Student: The site on this ricin B lectin domain-containing protein from Streptosporangiales mixes exposed hydrophobic side chains, loop backbone and positive charges. How can one minibinder satisfy all three? Here are the sequences.

Target: MRTSSKTTAVVVTALTVLSLSPAASSQAVASSAGPGRAHVNGATGMCLAVGGGEVKAGKPVIQWPCIGSKAQRWIHRSDRRLVNVKTGLCLAIGRGEKKQGKVAIQWPCTDGGLAQEWVYDGMQRLRNRATGMCLAIGSGEKLKGKKAIQWPCKITSEQAWFRR

Starting binder: MKKKSLKEQLKELYKEMKKKKKKLKKEGKLSEESEKEFDEFLKYFKDVGKNISPKALPKDDDEARDLYEQFKQAFYNFIRGLIEKFEEQ

Structure prediction before any mutation:
Amino acid sequence: MRTSSKTTAVVVTALTVLSLSPAASSQAVASSAGPGRAHVNGATGMCLAVGGGEVKAGKPVIQWPCIGSKAQRWIHRSDRRLVNVKTGLCLAIGRGEKKQGKVAIQWPCTDGGLAQEWVYDGMQRLRNRATGMCLAIGSGEKLKGKKAIQWPCKITSEQAWFRR
Amino acid sequence: MKKKSLKEQLKELYKEMKKKKKKLKKEGKLSEESEKEFDEFLKYFKDVGKNISPKALPKDDDEARDLYEQFKQAFYNFIRGLIEKFEEQ
Repeated sequence: MRTSSKTTAVVVTALTVLSLSPAASSQAVASSAGPGRAHVNGATGMCLAVGGGEVKAGKPVIQWPCIGSKAQRWIHRSDRRLVNVKTGLCLAIGRGEKKQGKVAIQWPCTDGGLAQEWVYDGMQRLRNRATGMCLAIGSGEKLKGKKAIQWPCKITSEQAWFRR
Repeated sequence: MKKKSLKEQLKELYKEMKKKKKKLKKEGKLSEESEKEFDEFLKYFKDVGKNISPKALPKDDDEARDLYEQFKQAFYNFIRGLIEKFEEQ
């Protein structure tokens, strides 16, 4: 009566769907919540959102506890626009103004201009192409409803955004 | 076979990062400035891992894998940047 080892220990080696496929083909987002992705702040764990999903030009974009709503999902288009799924409006820095601490807003999407163009850099920061600044939650404060701002780019958790 | 949680995977990646720092330092590839930058990145990684991982853990294995890859890519990009600086001297 010899029982063989019943211990099954497997280190889950990252079968990295993302590393083997173009980002678009890894579409975990489509299987879990429909189009678009949440962008979660590294300092606060909260989602970039339009409060109440209100379709209003110029409304500040905020952080909010992640609840899976369309107002917290964004499509990052090939033209670098970040479009809110609920409102259809683009994340913007008004007039591309290079002011530290300027609040990010939603605004009707434009065909040109860099103020609505956002790129993820290698450090998970969303850089505005008009201003060169990074999207941030000031001081990493864990206050729901706090407005997102632009700030000079630093390697810090409050400027880190993870797609979910 | 048991799957590791995102939290466990990030802890392992953090240990790998510390080993990589030691290796680069022994090879003479870390200036004093680059070592400071590495330490700042380690603090950043640990802080972000706490905030993204334990309480917002995705229930979907694909979401967890995707988040892990974003962390891994940040680590690889950071290392690439350090090596590029060293090679430009």

Tutor: Its second and third helices face that surface. All the complexes are models, and every binding outcome is a prediction drawn from them. Each variant is compared with the reference, the best design so far.

Student: Binder Phe41 rests on target Met123, and binder Phe71 on target Phe162. Are F41L and F71M beneficial?

Tutor: They are predicted to be inconsequential, so the reference stays. In a shifted pose, Met71 still meets target Phe162, while Leu41 only grazes Met123 and Ile155. Keeping both positions hydrophobic may suffice.

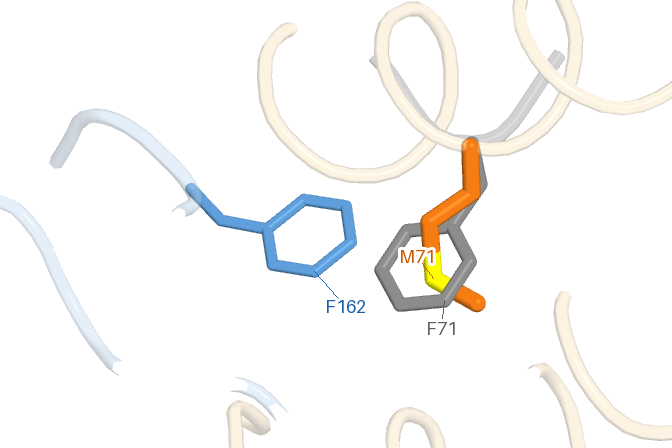
F71M beside target Phe162, with the old side chain gray, the new one orange and the target blue. These views use one predicted model apiece and draw its polar contacts as dashes; some don't hold up in repeat predictions, and the text doesn't count them.

Student: Binder Ala56 brushes target Arg164, and Tyr68 has no lasting partner. Do A56L and Y68Q raise, lower or preserve binding?

Tutor: They lower predicted binding. The pose shifts, Leu56 just skims target Val40 and Arg164, and Gln68 stays unengaged. These contacts don't explain the loss.

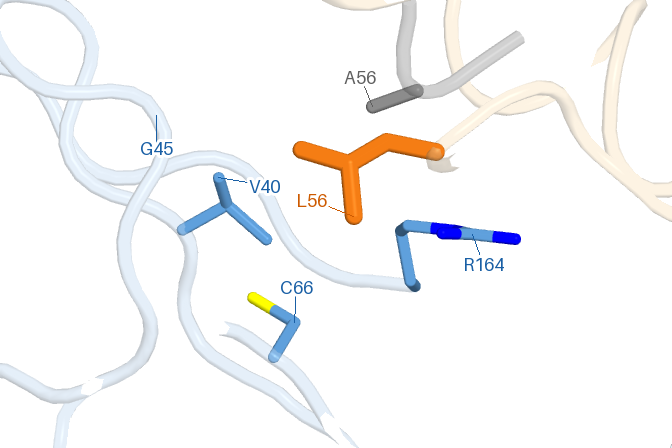
A56L with target Val40, Gly45, Cys66 and Arg164.

Student: Binder Phe41 and Phe78 share target Met123, while Glu69 is free. Is affinity likely to be gained or lost with F41L, E69P and F78Y?

Tutor: A large loss is expected. The binder shifts, and neither Leu41 nor Tyr78 reaches target Met123. Pro69 may also distort its helix, since proline lacks a backbone NH.

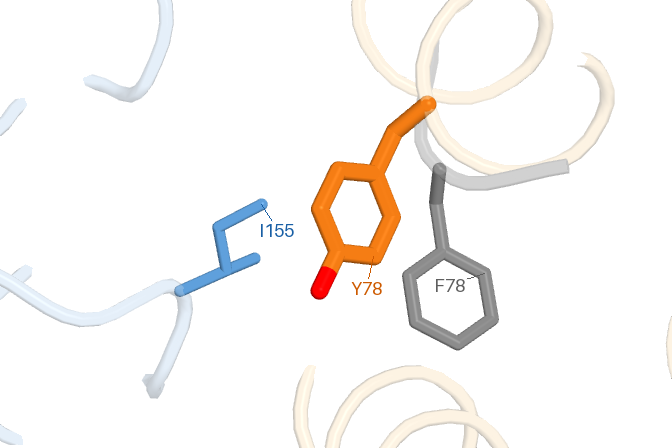
F78Y near target Ile155, with the old binder laid onto the new pose.

Student: Binder Leu67 lies against target Phe162 and Arg164. Gln70 touches target Phe162 and hydrogen-bonds to Gln124 and the Arg163 backbone; Asp62 is free. Would D62M, L67D and Q70Y bind less well?

Tutor: Yes, far less well in the model. The pose moves, Met62 meets target Ala28, and Asp67 pairs with Arg164. Tyr70 contacts target Met123, Gln124 and Phe162 without hydrogen bonds. The gains probably cannot repay the lost bonds and leucine packing.

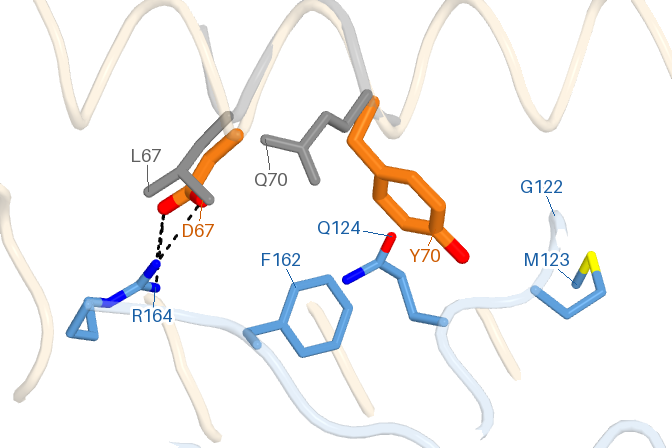
Q70Y and L67D with target Met123, Gln124, Phe162 and Arg164, the old binder laid onto the new pose.

Student: Binder Phe41 touches target Met123, Asp66 forms a salt bridge with target Arg37, and Asp62 has no partner. How does predicted affinity change with F41M, D62S and D66Y?

Tutor: It falls steeply. The binder docks differently, with Met41 on target Val11, Leu15 and Ile155, and Tyr66 on Ser21. Losing the salt bridge may help unseat it.

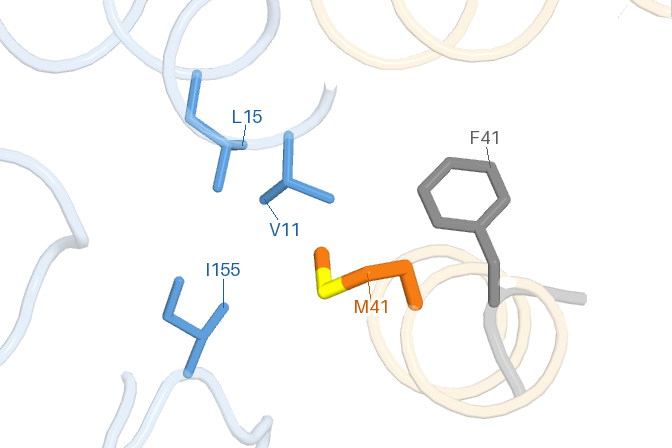
F41M with target Val11, Leu15 and Ile155, the old binder laid onto the new pose.

Student: Binder Glu69 is free, while Gln70 bonds to target Gln124 and Arg163. Do E69T and Q70E help?

Tutor: No, they are predicted to be very detrimental. Glu70 merely brushes target Gly122 and Gln124, although the shifted binder gains backbone bonds to Arg164. Glutamine's amide both donates and accepts hydrogen bonds, whereas glutamate only accepts, which may matter here.

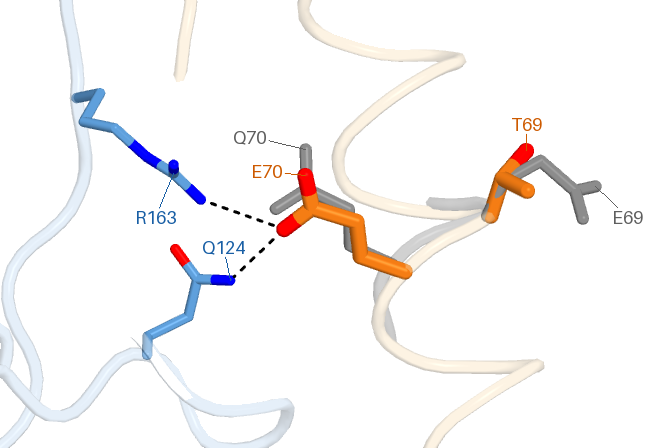
Q70E and E69T with target Gln124 and Arg163, the old binder laid onto the new pose.

Student: Binder loop residues Lys3 and Leu57 make no steady target contact. Which way do K3H and L57P move binding?

Tutor: They raise predicted binding, and this variant becomes the reference. The pose shifts, and the backbones of Pro57 and Ala56 both hydrogen-bond to target Arg164. Proline may hold the loop in a suitable shape, though His3, still without a partner, arrives with it.

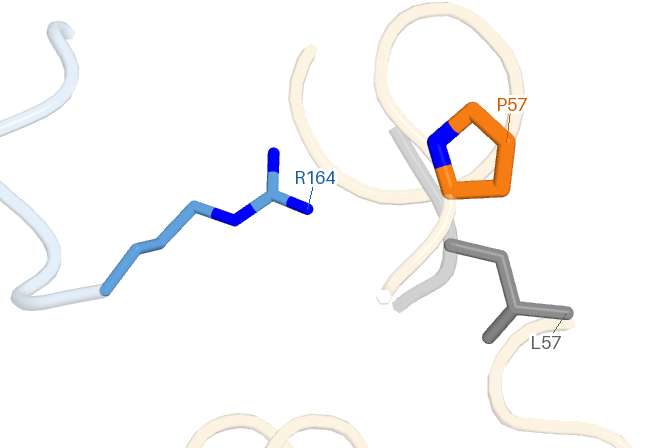
L57P beside target Arg164.

Student: Binder Asn51 bonds to the backbone of target Gly42 and Ala43, and now to Lys142; Asp60 is free. Should N51K and D60N gain or lose affinity?

Tutor: They are expected to lose a great deal. Lys51 keeps the packing but not the hydrogen bonds, and probably repels target Lys142. Binder Asp47 also leaves target Ser157.

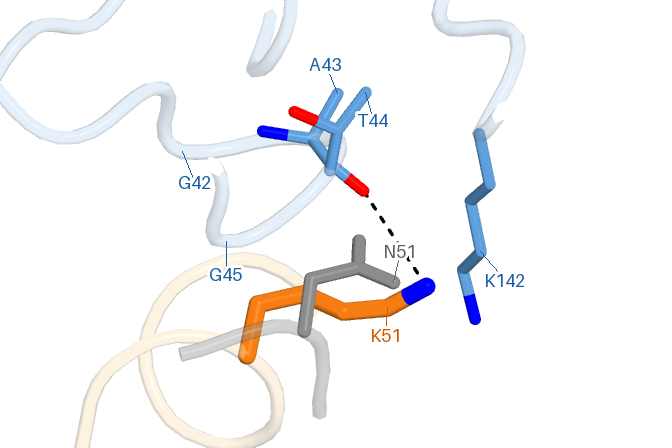
N51K with target Gly42, Ala43 and Lys142.

Student: Binder Phe41 touches target Met123. Tyr44 bonds to that residue's backbone and covers target Ile155, Thr156, Ser157 and Ala160; Asp60 is free. Would F41D, Y44D and D60Q weaken binding?

Tutor: Yes, greatly, by prediction. No reliable pose emerges, so new contacts are unknown. Two short carboxylates are probably poor substitutes for rings covering a partly hydrophobic patch.

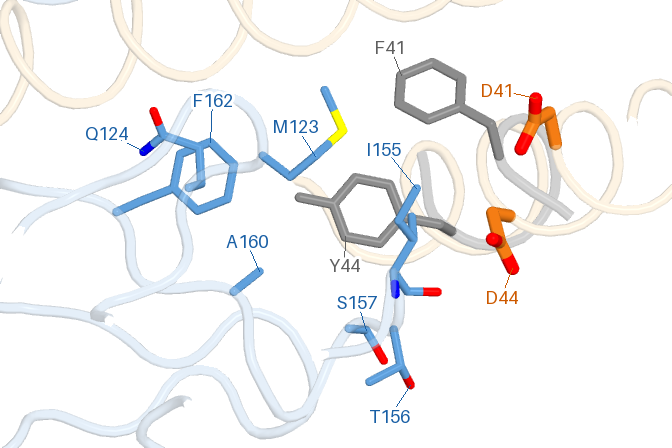
Y44D and F41D with target Met123, Ile155, Ser157 and Ala160, the variant laid onto the earlier design's pose.

Student: Binder Pro57 bonds to target Arg164, Lys59 bonds to the backbone of target Ser31, and Arg80 is free. What do P57N, K59Y and R80H do to predicted affinity?

Tutor: It falls. The pose shifts, none of the new residues holds the target, and binder Asn51 loses target Lys142. A looser loop is one possible cause.

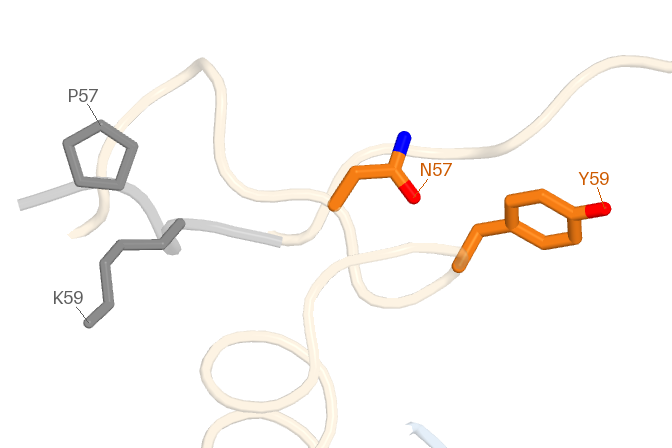
K59Y and P57N, with the old binder laid onto the new pose and no target residue close enough to draw.

Student: Binder Val48 sits against target Gly42, Ser157 and Phe162, Lys59 bonds to Ser31, and Phe78 touches Met123. Are V48H, K59Q and F78Y an improvement?

Tutor: No, they are strongly detrimental in the model. Tyr78 contacts target Met123 and Ile155, but Gln59 loses its partner, and both His48 and binder Asp47 lose target Ser157. Histidine may be too bulky there.

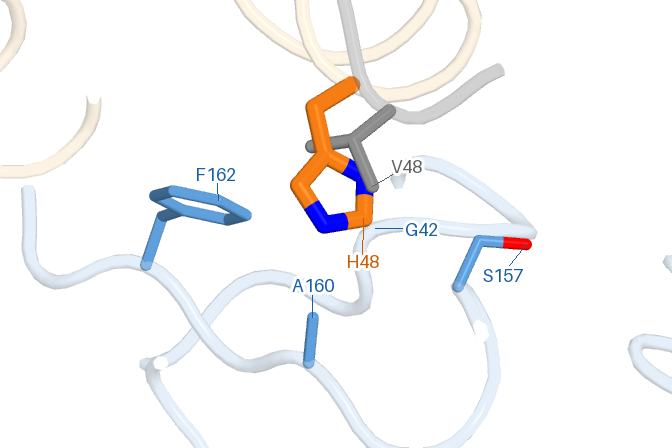
V48H with target Gly42, Ser157, Ala160 and Phe162.

Student: Binder Asn51 bonds to target Gly42, Ala43 and Lys142, while Asp61 is free. Do N51T and D61P raise, lower or preserve binding?

Tutor: They preserve predicted binding, leaving the reference unchanged. Despite a shift, Thr51 keeps the bond to target Gly42 and nestles against Ala43 and Thr44. A small, neutral hydrogen-bond donor seems sufficient. Binder Asp47 again leaves target Ser157, so that contact looks dispensable.

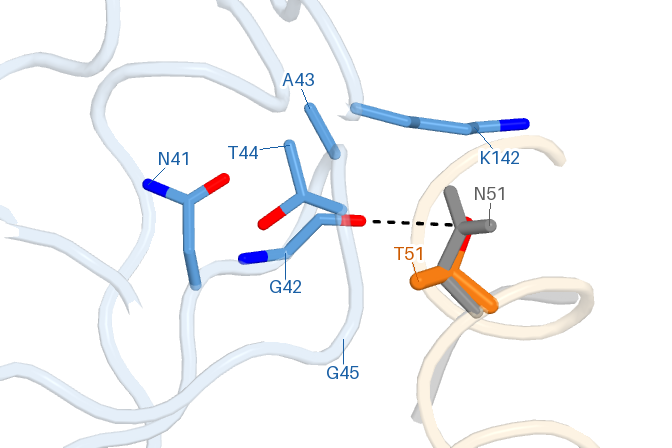
N51T with target Gly42, Ala43, Thr44 and Lys142.

Student: N51D replaces that same asparagine, alongside K59R at the Ser31 contact and D60M at a free position. Is a gain or loss likely?

Tutor: A heavy loss is predicted. Asp51 forms a salt bridge with target Lys142 but loses the backbone bonds, perhaps because it cannot donate. Arg59 lacks a partner, and the shifted binder's loop releases target Arg164.

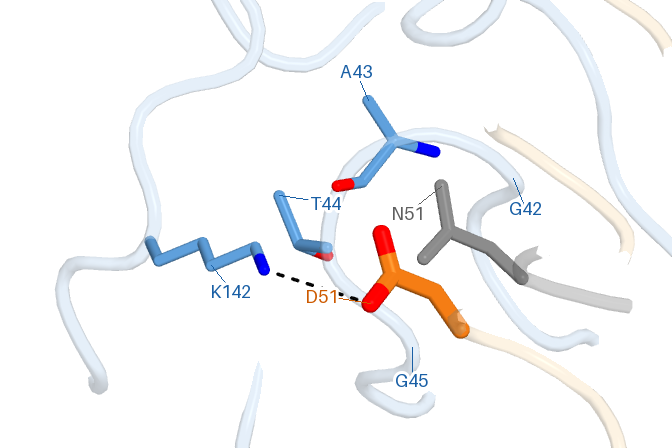
N51D with target Gly42, Ala43 and Lys142.

Student: Binder Glu63 forms a salt bridge with target Arg164, and Gln70 bonds to Gln124 and Arg163. Would E63R and Q70R bind less well?

Tutor: Yes, the model makes them much weaker. The pose shifts, Arg63 lands by target Arg37, Arg70 scarcely reaches Gly122 and Gln124, and the loop's bonds to Arg164 vanish. Added positive charge probably suits this arginine-rich edge poorly.

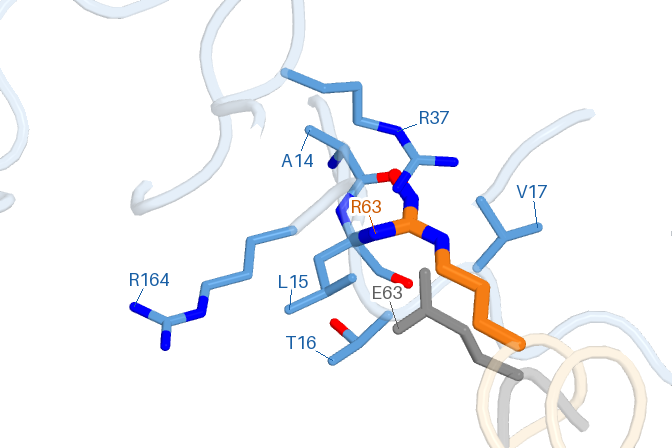
E63R with target Arg37 and Arg164, the old binder laid onto the new pose.

Student: Binder Asp47 bonds to target Ser157, Val48 touches Gly42, Ser157 and Phe162, and Asp62 is free. How does predicted affinity respond to D47K, V48N and D62E?

Tutor: It rises, making this the reference. Asn48 takes over the bond to target Ser157 while still touching Phe162, and Lys47 lies against Ala43 and Ser157. Binder Tyr44 adds a backbone bond to target Ser157. Better pairing with that serine may explain the gain, but no replacement is isolated.

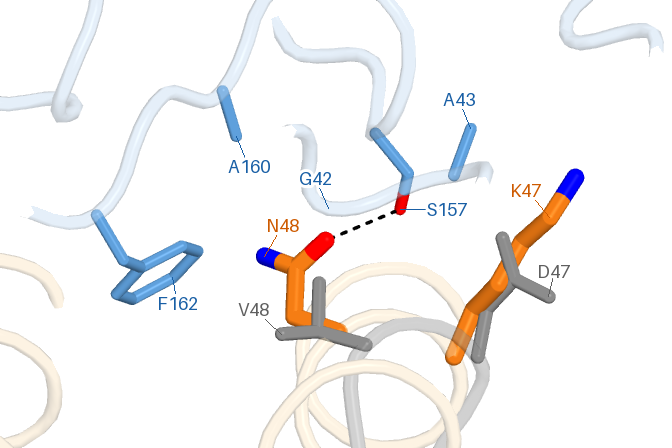
V48N and D47K with target Gly42, Ala43, Ser157 and Phe162.

Student: Binder Gln9, Arg65 and Tyr76 have no lasting target partners. Are Q9M, R65E and Y76E beneficial?

Tutor: They are inconsequential by prediction and are not kept. All three stay out of steady contact, which probably explains the tolerance.

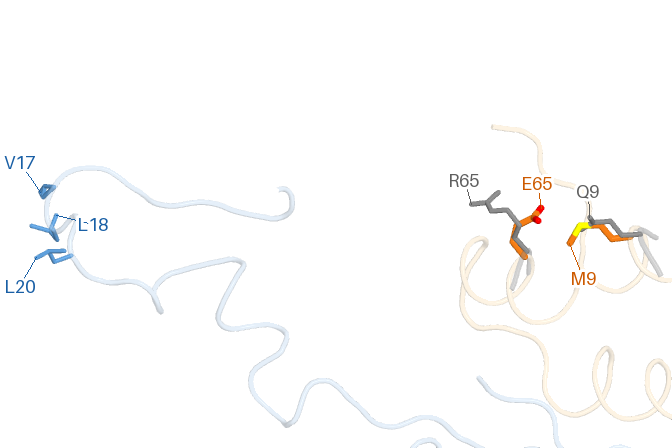
R65E and Q9M with target Val17, Leu18 and Leu20.

Student: The backbone of binder Ala56 bonds to target Arg164, and Asp60 is free. Which way do A56P and D60Y move binding?

Tutor: They sharply lower predicted binding, and no dependable pose remains. A second consecutive proline may bend the loop away, though Tyr60 could contribute.

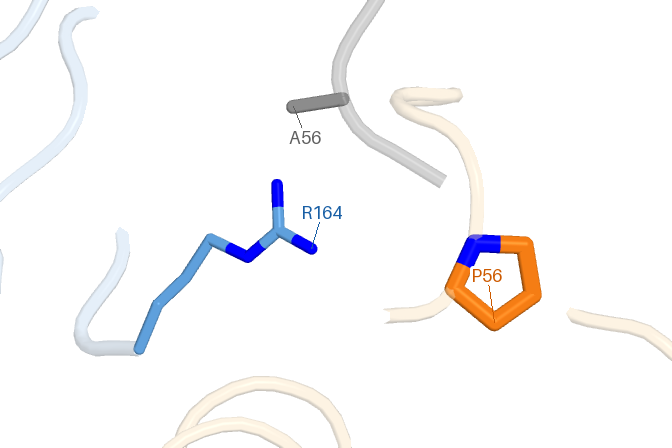
A56P beside target Arg164, the variant laid onto the earlier design's pose.

Student: Which design is best overall?

Tutor: The one carrying K3H, L57P, D47K, V48N and D62E. It is predicted to bind better than the start, with a confidently modeled interface.

Final binder: MKHKSLKEQLKELYKEMKKKKKKLKKEGKLSEESEKEFDEFLKYFKKNGKNISPKAPPKDDEEARDLYEQFKQAFYNFIRGLIEKFEEQ

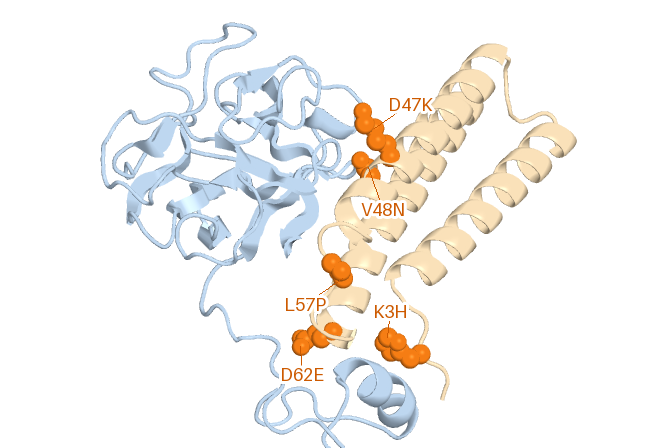
The final complex, target pale blue and binder pale orange, with side chains that differ from the start as orange spheres.

Student: So what does this target want?

Tutor: The predictions favor hydrophobic binder residues at 41 and 78 against target Met123, and at 71 against Phe162, with Tyr44 spanning the patch around Ile155. They favor neutral hydrogen-bonding side chains: Gln70 for target Gln124 and Arg163, asparagine or threonine at 51 for the Gly42 loop, and Asn48, alongside Lys47, for Ser157. Binder Glu63 and Asp66 answer the target's arginines, while Leu67 and the Ala56–Pro57 backbone hold target Arg164.

They disfavor charge at 51 or 70, acids at 41 and 44, arginine at 63, and proline at 56 or 69. Since these replacements all come in groups, each preference remains an inference.